Scientist: How can a binder cover a helical surface where nonpolar patches lie beside charged side chains? Our target is ATP synthase subunit delta from Gammaproteobacteria bacterium SG8_31.

The target sequence: MSEFTIVARPYAKAVFEIARDNGSLAEWAEMLAFASTVVEDPGFHSLLHSPDADPAGLAGIVIDICGERADDLQQNFIRLLAQNDRLYCLPAIGEEYARLRDAYENVADVEITSATPLSDEQKQHFATAMRKRLGKDVRLNCDVDASLIGGAIVRSGDVVIDGSVRGRLDQLAGTVTH

The starting 72-residue minibinder: PTEEQKAKVAALREKGRASRVDYRAKMKPLREMYANASEADKASVMKMMMNTTDNYLAEFIIIDLKIALVLQ

Computed backbone of the complex, before any changes:
Amino acid sequence: MSEFTIVARPYAKAVFEIARDNGSLAEWAEMLAFASTVVEDPGFHSLLHSPDADPAGLAGIVIDICGERADDLQQNFIRLLAQNDRLYCLPAIGEEYARLRDAYENVADVEITSATPLSDEQKQHFATAMRKRLGKDVRLNCDVDASLIGGAIVRSGDVVIDGSVRGRLDQLAGTVTH
Amino acid sequence: PTEEQKAKVAALREKGRASRVDYRAKMKPLREMYANASEADKASVMKMMMNTTDNYLAEFIIIDLKIALVLQ
């Protein structure tokens, strides 16, 4: 499987980037799972090694079984794999795609709004602290808002940590706004 | 193919040429790093070279799929 993994990587990356950019991560995962089942079938394996095998025919079998679960772009992906003699890689592509999807979805988005631009060292400090707090990797999104006067506000999901000078002044001026 | 289809394909092919230029620019310093690396560091540099190549090949695959979709 390791040699199939090397060949599968660029295909899985391509699919992942398309799926991420189009918001279709679940749909591509489902299509890859169905297509992998076809390729793993012993009858299909015999067709791959048949002297009568042709790429368009093999692609057609996989596409027909996927049915409505394979849109035009997904069908073209299957045809591309067939043309390059890579249909056997579909299970490895699916595994690598799942790995890429899991890593992407298991990264918490952390928004940092700071009074002044953060240095790379400051960004690394925030990332380290938030990884420890959240128990998973983070993706920092940094903005500047001079009205904070100083410090930063850190947001992740429902968690808000207001370490800004503006926030401290607001707390001293009265009760927390509801 | 229509003139609109030809224009879309030409744009995608130009993106492919730009991607190849970017790939070569990224790989040049990595090959130099590999040539100068200690034995302990060669594996790490090789992984960076493999990742750079994987990203380039992925972009090529995406462009190829988009061209096929335009001509469909």
């Amino acid at each position: 499987m390791s040699e199939f993994t090397i060949v599968a990587r660029p295909y899985a990356k391509a699919v992942f980037e398309i799926a991420r950019d189009n918001g279709s991560l679940a749909e591509w995962a489902e299509m890859l799972a169905f297509a992998s089942t076809v390729v793993e079938d012993p009858g299909f394996h015999s067709l791959l090694h048949s002297p009568d095998a042709d790429p368009a025919g093999l692609a057609g079998i996989v596409i027909d079984i996927c049915g409505e679960r394979a849109d035009d772009l997904q069908q073209n992906f299957i045809r591309l794999l067939a043309q390059n003699d890579r249909l056997y890689c579909l299970p490895a592509i699916g595994e690598e795609y799942a790995r890429l999807r899991d890593a992407y979805e298991n990264v918490a988005d952390v928004e940092i709004t700071s009074a002044t631009p953060l240095s790379d060292e400051q960004k690394q400090h925030f990332a380290t602290a938030m990884r420890k707090r959240l128990g998973k990797d983070v993706r920092l999104n940094c903005d500047v808002d001079a009205s904070l006067i100083g410090g930063a506000i850190v947001r992740s999901g429902d968690v808000v940590i207001d370490g800004s000078v503006r926030g401290r002044l607001d707390q001293l001026a009265g009760t927390v706004t509801h | 193919p229509t003139e609109e289809q030809k224009a879309k394909v030409a744009a995608l092919r130009e993106k492919g040429r730009a991607s190849r230029v970017d790939y070569r620019a990224k790989m040049k310093p990595l090959r130099e790093m590999y040539a100068n690396a200690s034995e302990a560091d060669k594996a790490s540099v090789m992984k960076m070279m493999m990742n750079t190549t994987d990203n380039y090949l992925a972009e090529f695959i995406i462009i190829d799929l988009k061209i096929a979709l335009v001509l469909q």

Colleague: It meets the site mainly through its second helix. All structures and effects on binding here are computed, so they are plausible guesses rather than measurements.

Scientist: In that helix, Asn51 hydrogen-bonds to target Lys13, and Ala58 sits against target Pro10, Lys13 and Ala14. What do the substitutions N51Q and A58Y do?

Colleague: The calculation strongly disfavors this variant and finds no reliable placement for it. Tyrosine may be too large for alanine's space, though the two effects aren't separable.

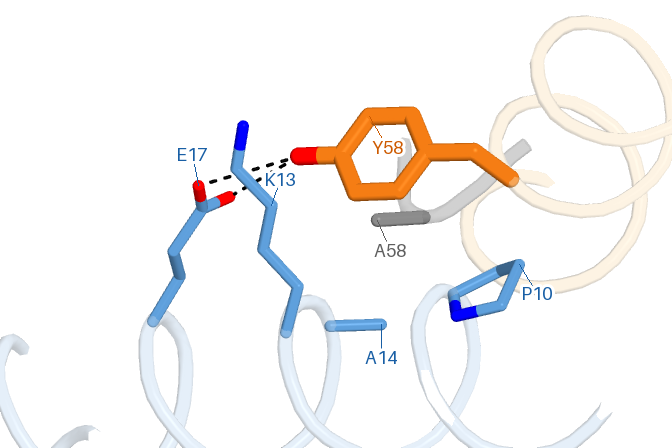
A58Y near target Pro10, Lys13, Ala14 and Glu17, with the old side chain gray, the new one orange and target residues blue. Each close-up shows one of several predicted models, with close polar atoms joined by dashes; the description keeps to bonds found in a majority of the models.

Scientist: What about N55D with L69Q? Asn55 hydrogen-bonds to target Lys13, while Leu69 grazes target Asp72 and Asn76.

Colleague: The pair is favored, so this becomes the parent, the design that further substitutions build on. Asp55 forms a salt bridge with Lys13, and Gln69 brushes target Leu73 and Asn76. Pairing opposite charges plausibly helps, but either change could contribute.

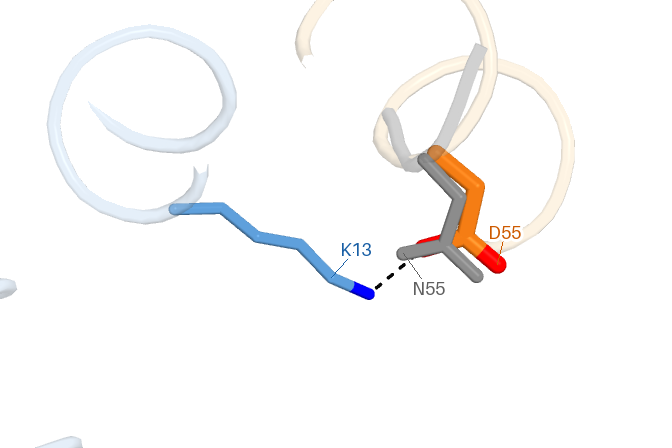
N55D beside target Lys13.

Scientist: Take M50S, D54H and Q69E. Met50 skims target Ile6 and Arg9, Asp54 makes a salt bridge with that arginine, and Gln69 has those light contacts.

Colleague: They are heavily disfavored, leaving the binding mode uncertain. Histidine removes the negative charge facing Arg9, which may be part of the cost.

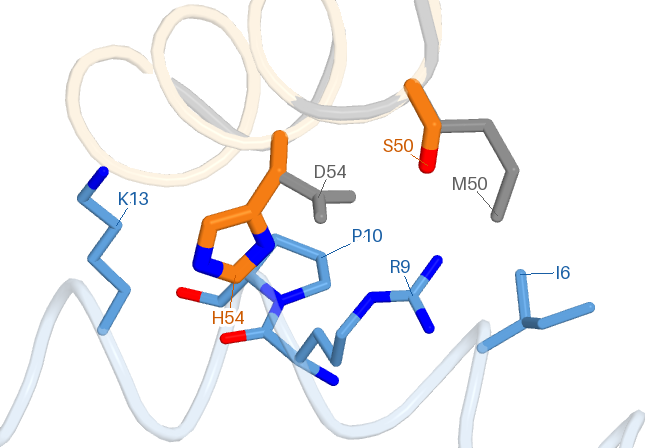
D54H and M50S laid onto the parent's pose, with target Ile6, Arg9, Pro10 and Lys13.

Scientist: And I62V with A68V? Ile62 lies against target Ala14, Glu17 and Ile18; Ala68 just reaches target Asn76.

Colleague: The calculation disfavors them. Val68 sits more fully against Asn76, but Val62 keeps only Ala14 and Ile18. Trimming the isoleucine may cost more packing than Val68 adds.

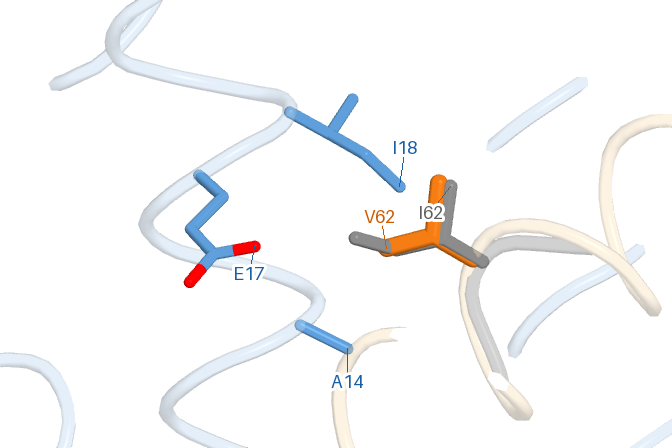
I62V with target Ala14, Glu17 and Ile18.

Scientist: Ser44 has no lasting target contact, and Gln69 brushes target Leu73 and Asn76. How do S44E and Q69F fare?

Colleague: That variant is disfavored. Glu44 finds no partner, and Phe69 only grazes Asn76. The ring probably buries little surface, though the contacts offer no clear explanation.

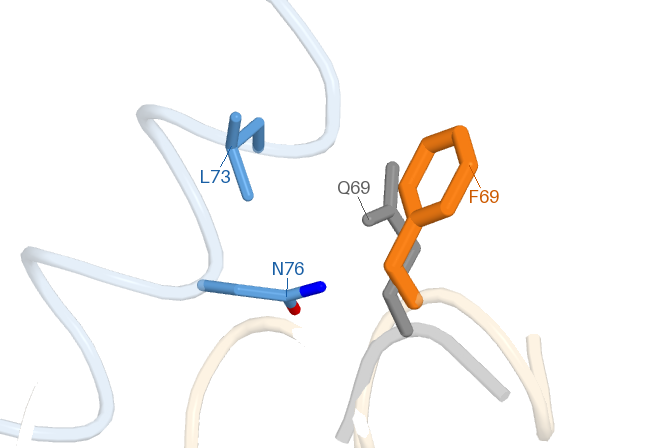
Q69F with target Leu73 and Asn76.

Scientist: Consider I61L and Q72H. Ile61 rests on target Pro10, Tyr11 and Ala14, and the parent's terminal Gln72 hydrogen-bonds to target Asn76.

Colleague: Together they are strongly disfavored. Leu61 keeps those partners and adds target Leu80, while His72 loses the hydrogen bond and merely skims target Asp72. The lost bond or leucine's different branching could be responsible.

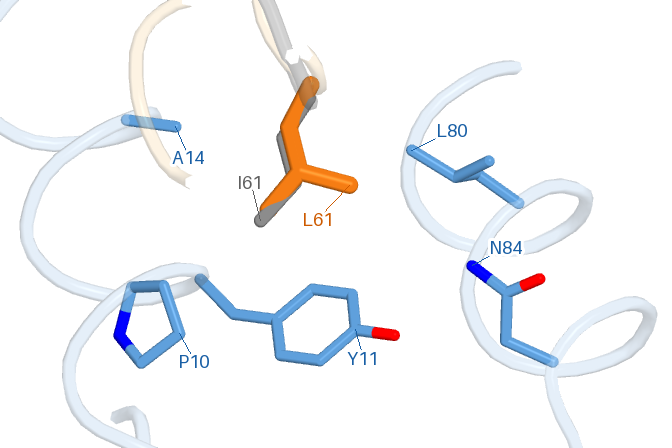
I61L among target Pro10, Tyr11, Ala14, Leu80 and Asn84.

Scientist: What of A43E and A68L? Ala43 has no steady partner, and Ala68 hardly meets target Asn76.

Colleague: The calculation favors this variant, and both substitutions carry forward. Glu43 stays off the interface, while Leu68 covers target Asn76 and Leu80. Binder Leu65 and Gln69 settle against target Leu73, and Gln69 hydrogen-bonds to Asn76, although Ile62 loses target Glu17 and Leu65 loses Leu80. Leucine's reach probably helps seat this end of the helix.

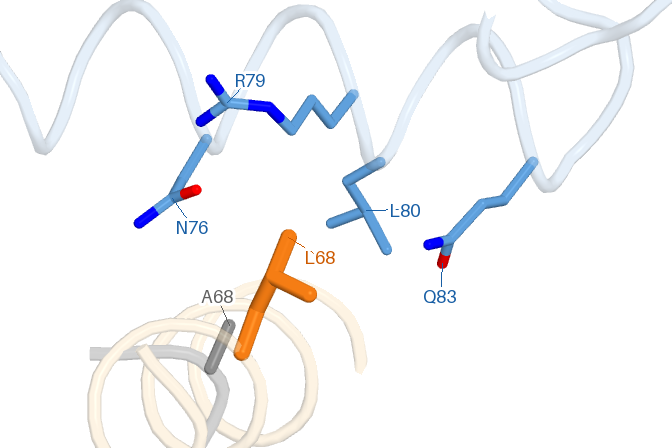
A68L with target Asn76, Arg79, Leu80 and Gln83.

Scientist: Suppose we take A58G and L65E. Ala58 meets target Pro10, Lys13 and Ala14; Leu65 meets target Leu73, Asn76 and Phe77.

Colleague: This is disfavored by a wide margin, with no dependable pose. Glycine can loosen a helix, and glutamate would bring charge into a largely nonpolar patch; either might explain it.

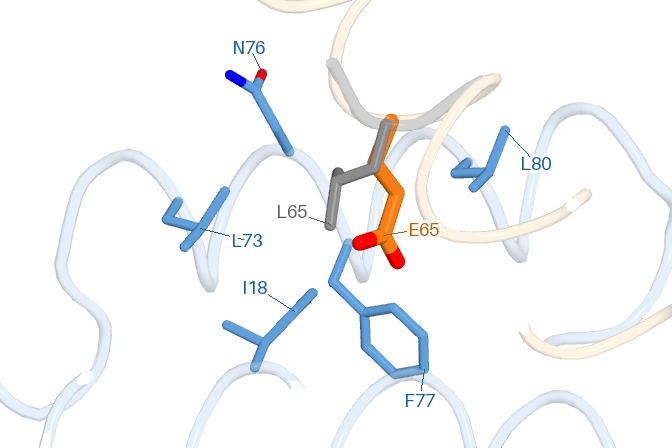
L65E laid onto the parent's pose, with target Ile18, Leu73, Asn76, Phe77 and Leu80.

Scientist: How about K47E, D64Q and K66F? Neither lysine has a steady contact, while Asp64 lies against target Leu80.

Colleague: The trio is favored and gives the new parent. Glu47 has no lasting contact, Gln64 keeps Leu80, and Phe66 gains target Leu73. A neutral amide and an aromatic ring likely suit those leucines better than charges do, though no substitution is tested alone.

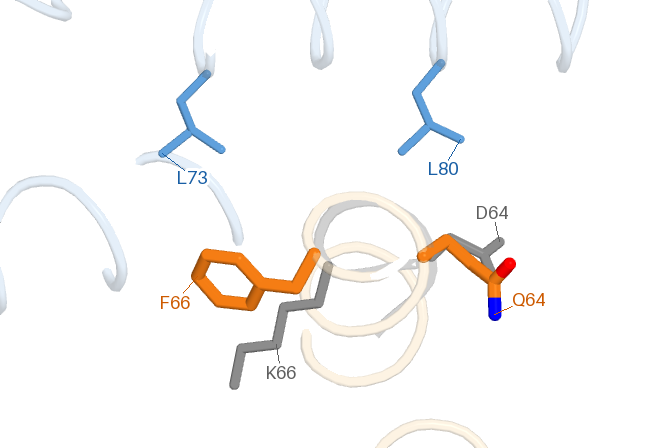
D64Q and K66F with target Leu73 and Leu80.

Scientist: Then D54W, I61M and L65M? Asp54 pairs with target Arg9, Ile61 covers target Pro10, Tyr11 and Ala14, and Leu65 covers target Leu73, Asn76 and Phe77.

Colleague: The calculation sharply disfavors them and cannot place the binder with confidence. Removing the acid while exchanging two branched side chains for flexible methionines may undo both charge pairing and fit.

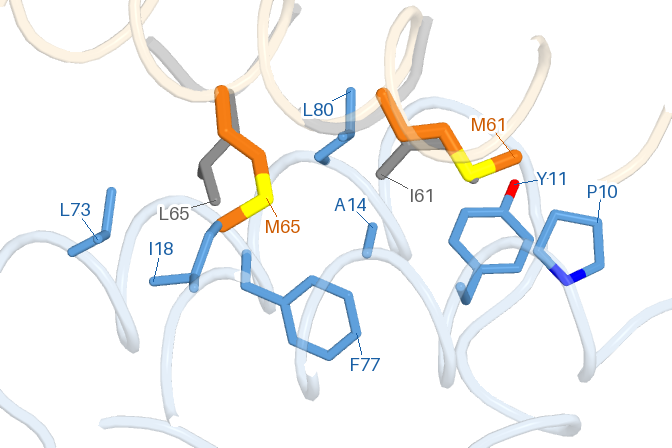
L65M and I61M with target Pro10, Tyr11, Ala14, Ile18, Leu73, Phe77 and Leu80.

Scientist: D54F with A58L replaces that same acid and the alanine against target Pro10, Lys13 and Ala14. What happens?

Colleague: It is strongly disfavored, and no trustworthy arrangement emerges. Phenylalanine cannot make the salt bridge, and leucine may hold the helices apart.

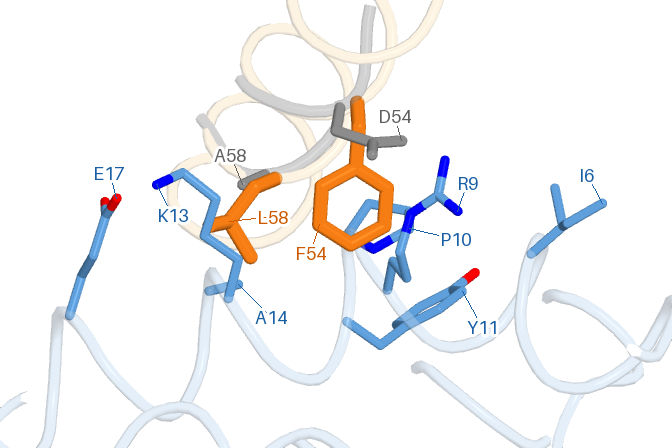
A58L and D54F laid onto the parent's pose, near target Arg9, Pro10, Lys13 and Ala14.

Scientist: And M50D, I61M and Q64M? Met50 grazes target Arg9, Ile61 occupies the patch around target Tyr11, and Gln64 touches target Leu80.

Colleague: These are heavily disfavored. The binder shifts: Asp50 and Met64 lack steady contacts, and Met61 only brushes target Ala14. Asp54 also loses its packing against Arg9, and Gln72 its hydrogen bond to target Asn76. Isoleucine's shape may help keep the helix in register.

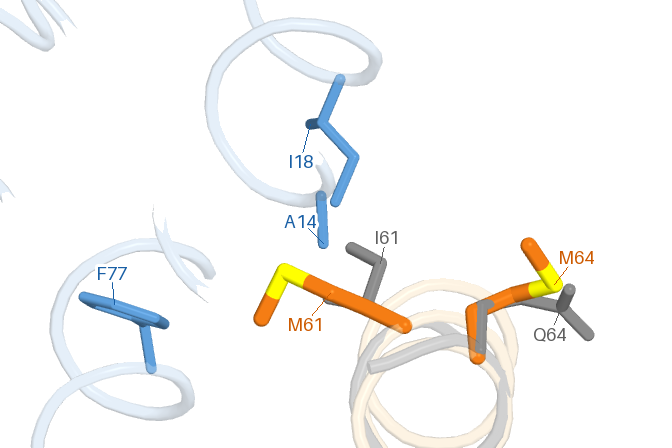
I61M and Q64M with target Ala14, Ile18 and Phe77, the parent laid onto the new pose.

Scientist: What do L65Y, F66V and L68Y give? On the target, Leu65's partners are Leu73, Asn76 and Phe77, Phe66's is Leu73, and Leu68's are Asn76 and Leu80.

Colleague: A strongly disfavored variant with an altered pose. Tyr65 meets target Ile18, Asn76 and Phe77 and hydrogen-bonds to the Leu73 backbone. But Val66 loses contact, Tyr68 only skims target Arg79 and Gln83, and Ala58 leaves target Ala14. The bulky rings perhaps displace the helix.

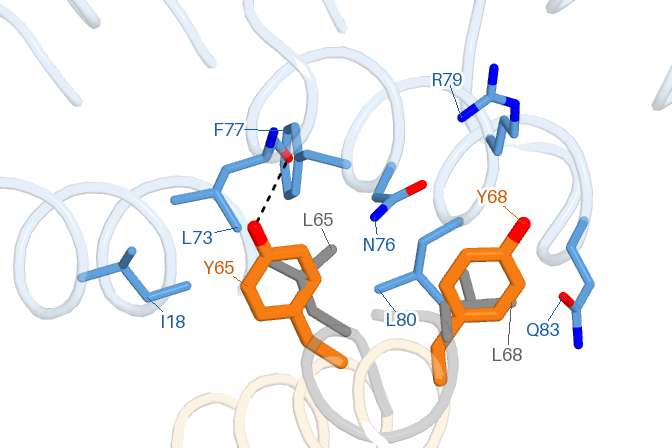
L65Y and L68Y with target Ile18, Leu73, Asn76, Phe77, Arg79, Leu80 and Gln83.

Scientist: Consider I62M, F66L and L68V. In this parent Ile62 touches target Ala14, Glu17 and Ile18, with Phe66 on target Leu73 and Leu68 on target Asn76 and Leu80.

Colleague: The calculation disfavors them greatly. Met62 loses Glu17, Leu66 has no steady partner, and Val68 keeps only Asn76. The smaller residues at 66 and 68 seem unable to reach the target's leucines.

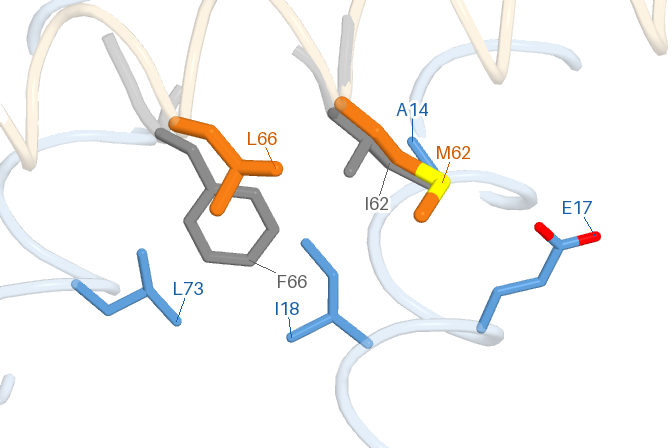
I62M and F66L with target Ala14, Glu17, Ile18 and Leu73.

Scientist: What about D54L and Q69W? Asp54 pairs with target Arg9; Gln69 rests on target Leu73 and hydrogen-bonds to target Asn76.

Colleague: They are disfavored by a large margin. Leu54 lies against target Arg9 and Pro10, while Trp69 just grazes target Asp72, Leu73 and Asn76. Binder Ala58 loses Pro10, and Leu65 trades target Leu73 for Leu80. Nonpolar contact apparently fails to replace the salt bridge and hydrogen bond.

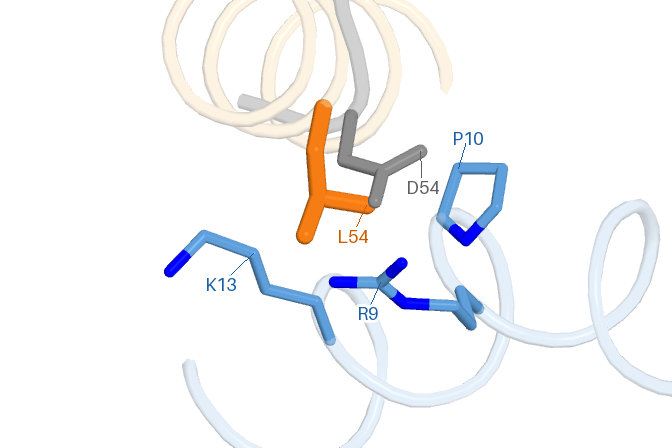
D54L with target Arg9, Pro10 and Lys13.

Scientist: And A58L with I61W? Both old residues touch target Pro10 and Ala14, with Ala58 also on target Lys13 and Ile61 on target Tyr11.

Colleague: The calculation strongly disfavors the pair and settles on no reliable pose. Two larger side chains probably overcrowd this close approach.

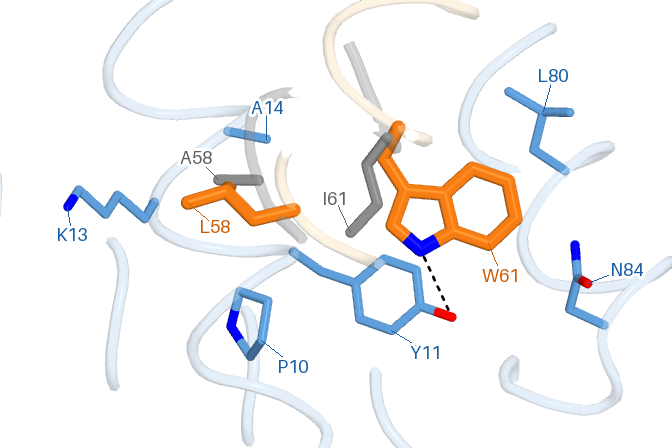
I61W and A58L with target Pro10, Tyr11, Lys13, Ala14, Leu80 and Asn84.

Scientist: Which design comes out best overall?

Colleague: The one carrying A43E, K47E, N55D, D64Q, K66F, A68L and L69Q. It is strongly favored over the start, and its interface is predicted with confidence.

Its sequence: PTEEQKAKVAALREKGRASRVDYRAKMKPLREMYANASEADKESVMEMMMNTTDDYLAEFIIIQLFILQVLQ

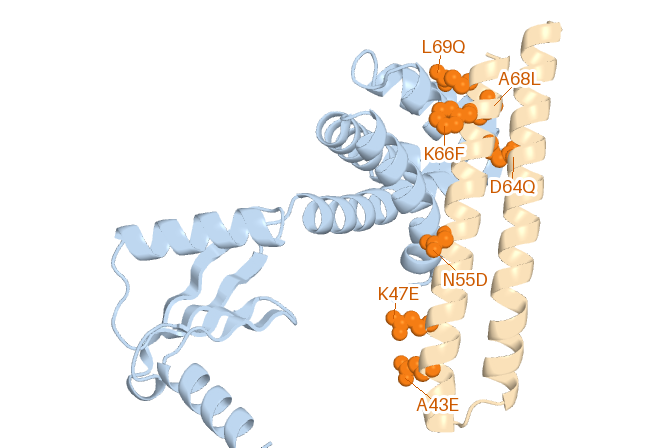
The final complex, with the target pale blue, the binder pale orange and side chains that differ from the start as orange spheres.

Scientist: So what does this target want from a binder?

Colleague: The predictions favor a helix with acids at 54 and 55 facing target Arg9 and Lys13. Beside them, small Ala58 and branched Leu57, Ile61 and Ile62 cover the surface around target Pro10, Ala14 and Ile18. Farther along, Leu65, Phe66 and Leu68, with neutral Gln64, cover target Leu73, Phe77 and Leu80, while binder Gln69 and Gln72 hydrogen-bond to target Asn76. The glutamates at binder positions 43 and 47 have no evident interface role.

The predictions argue against losing the acid at 54, enlarging 58, reshaping 61 or 62, putting charge or a bulky ring at 65, or placing aromatics at 69. Because every variant combines substitutions, each of these preferences remains an inference.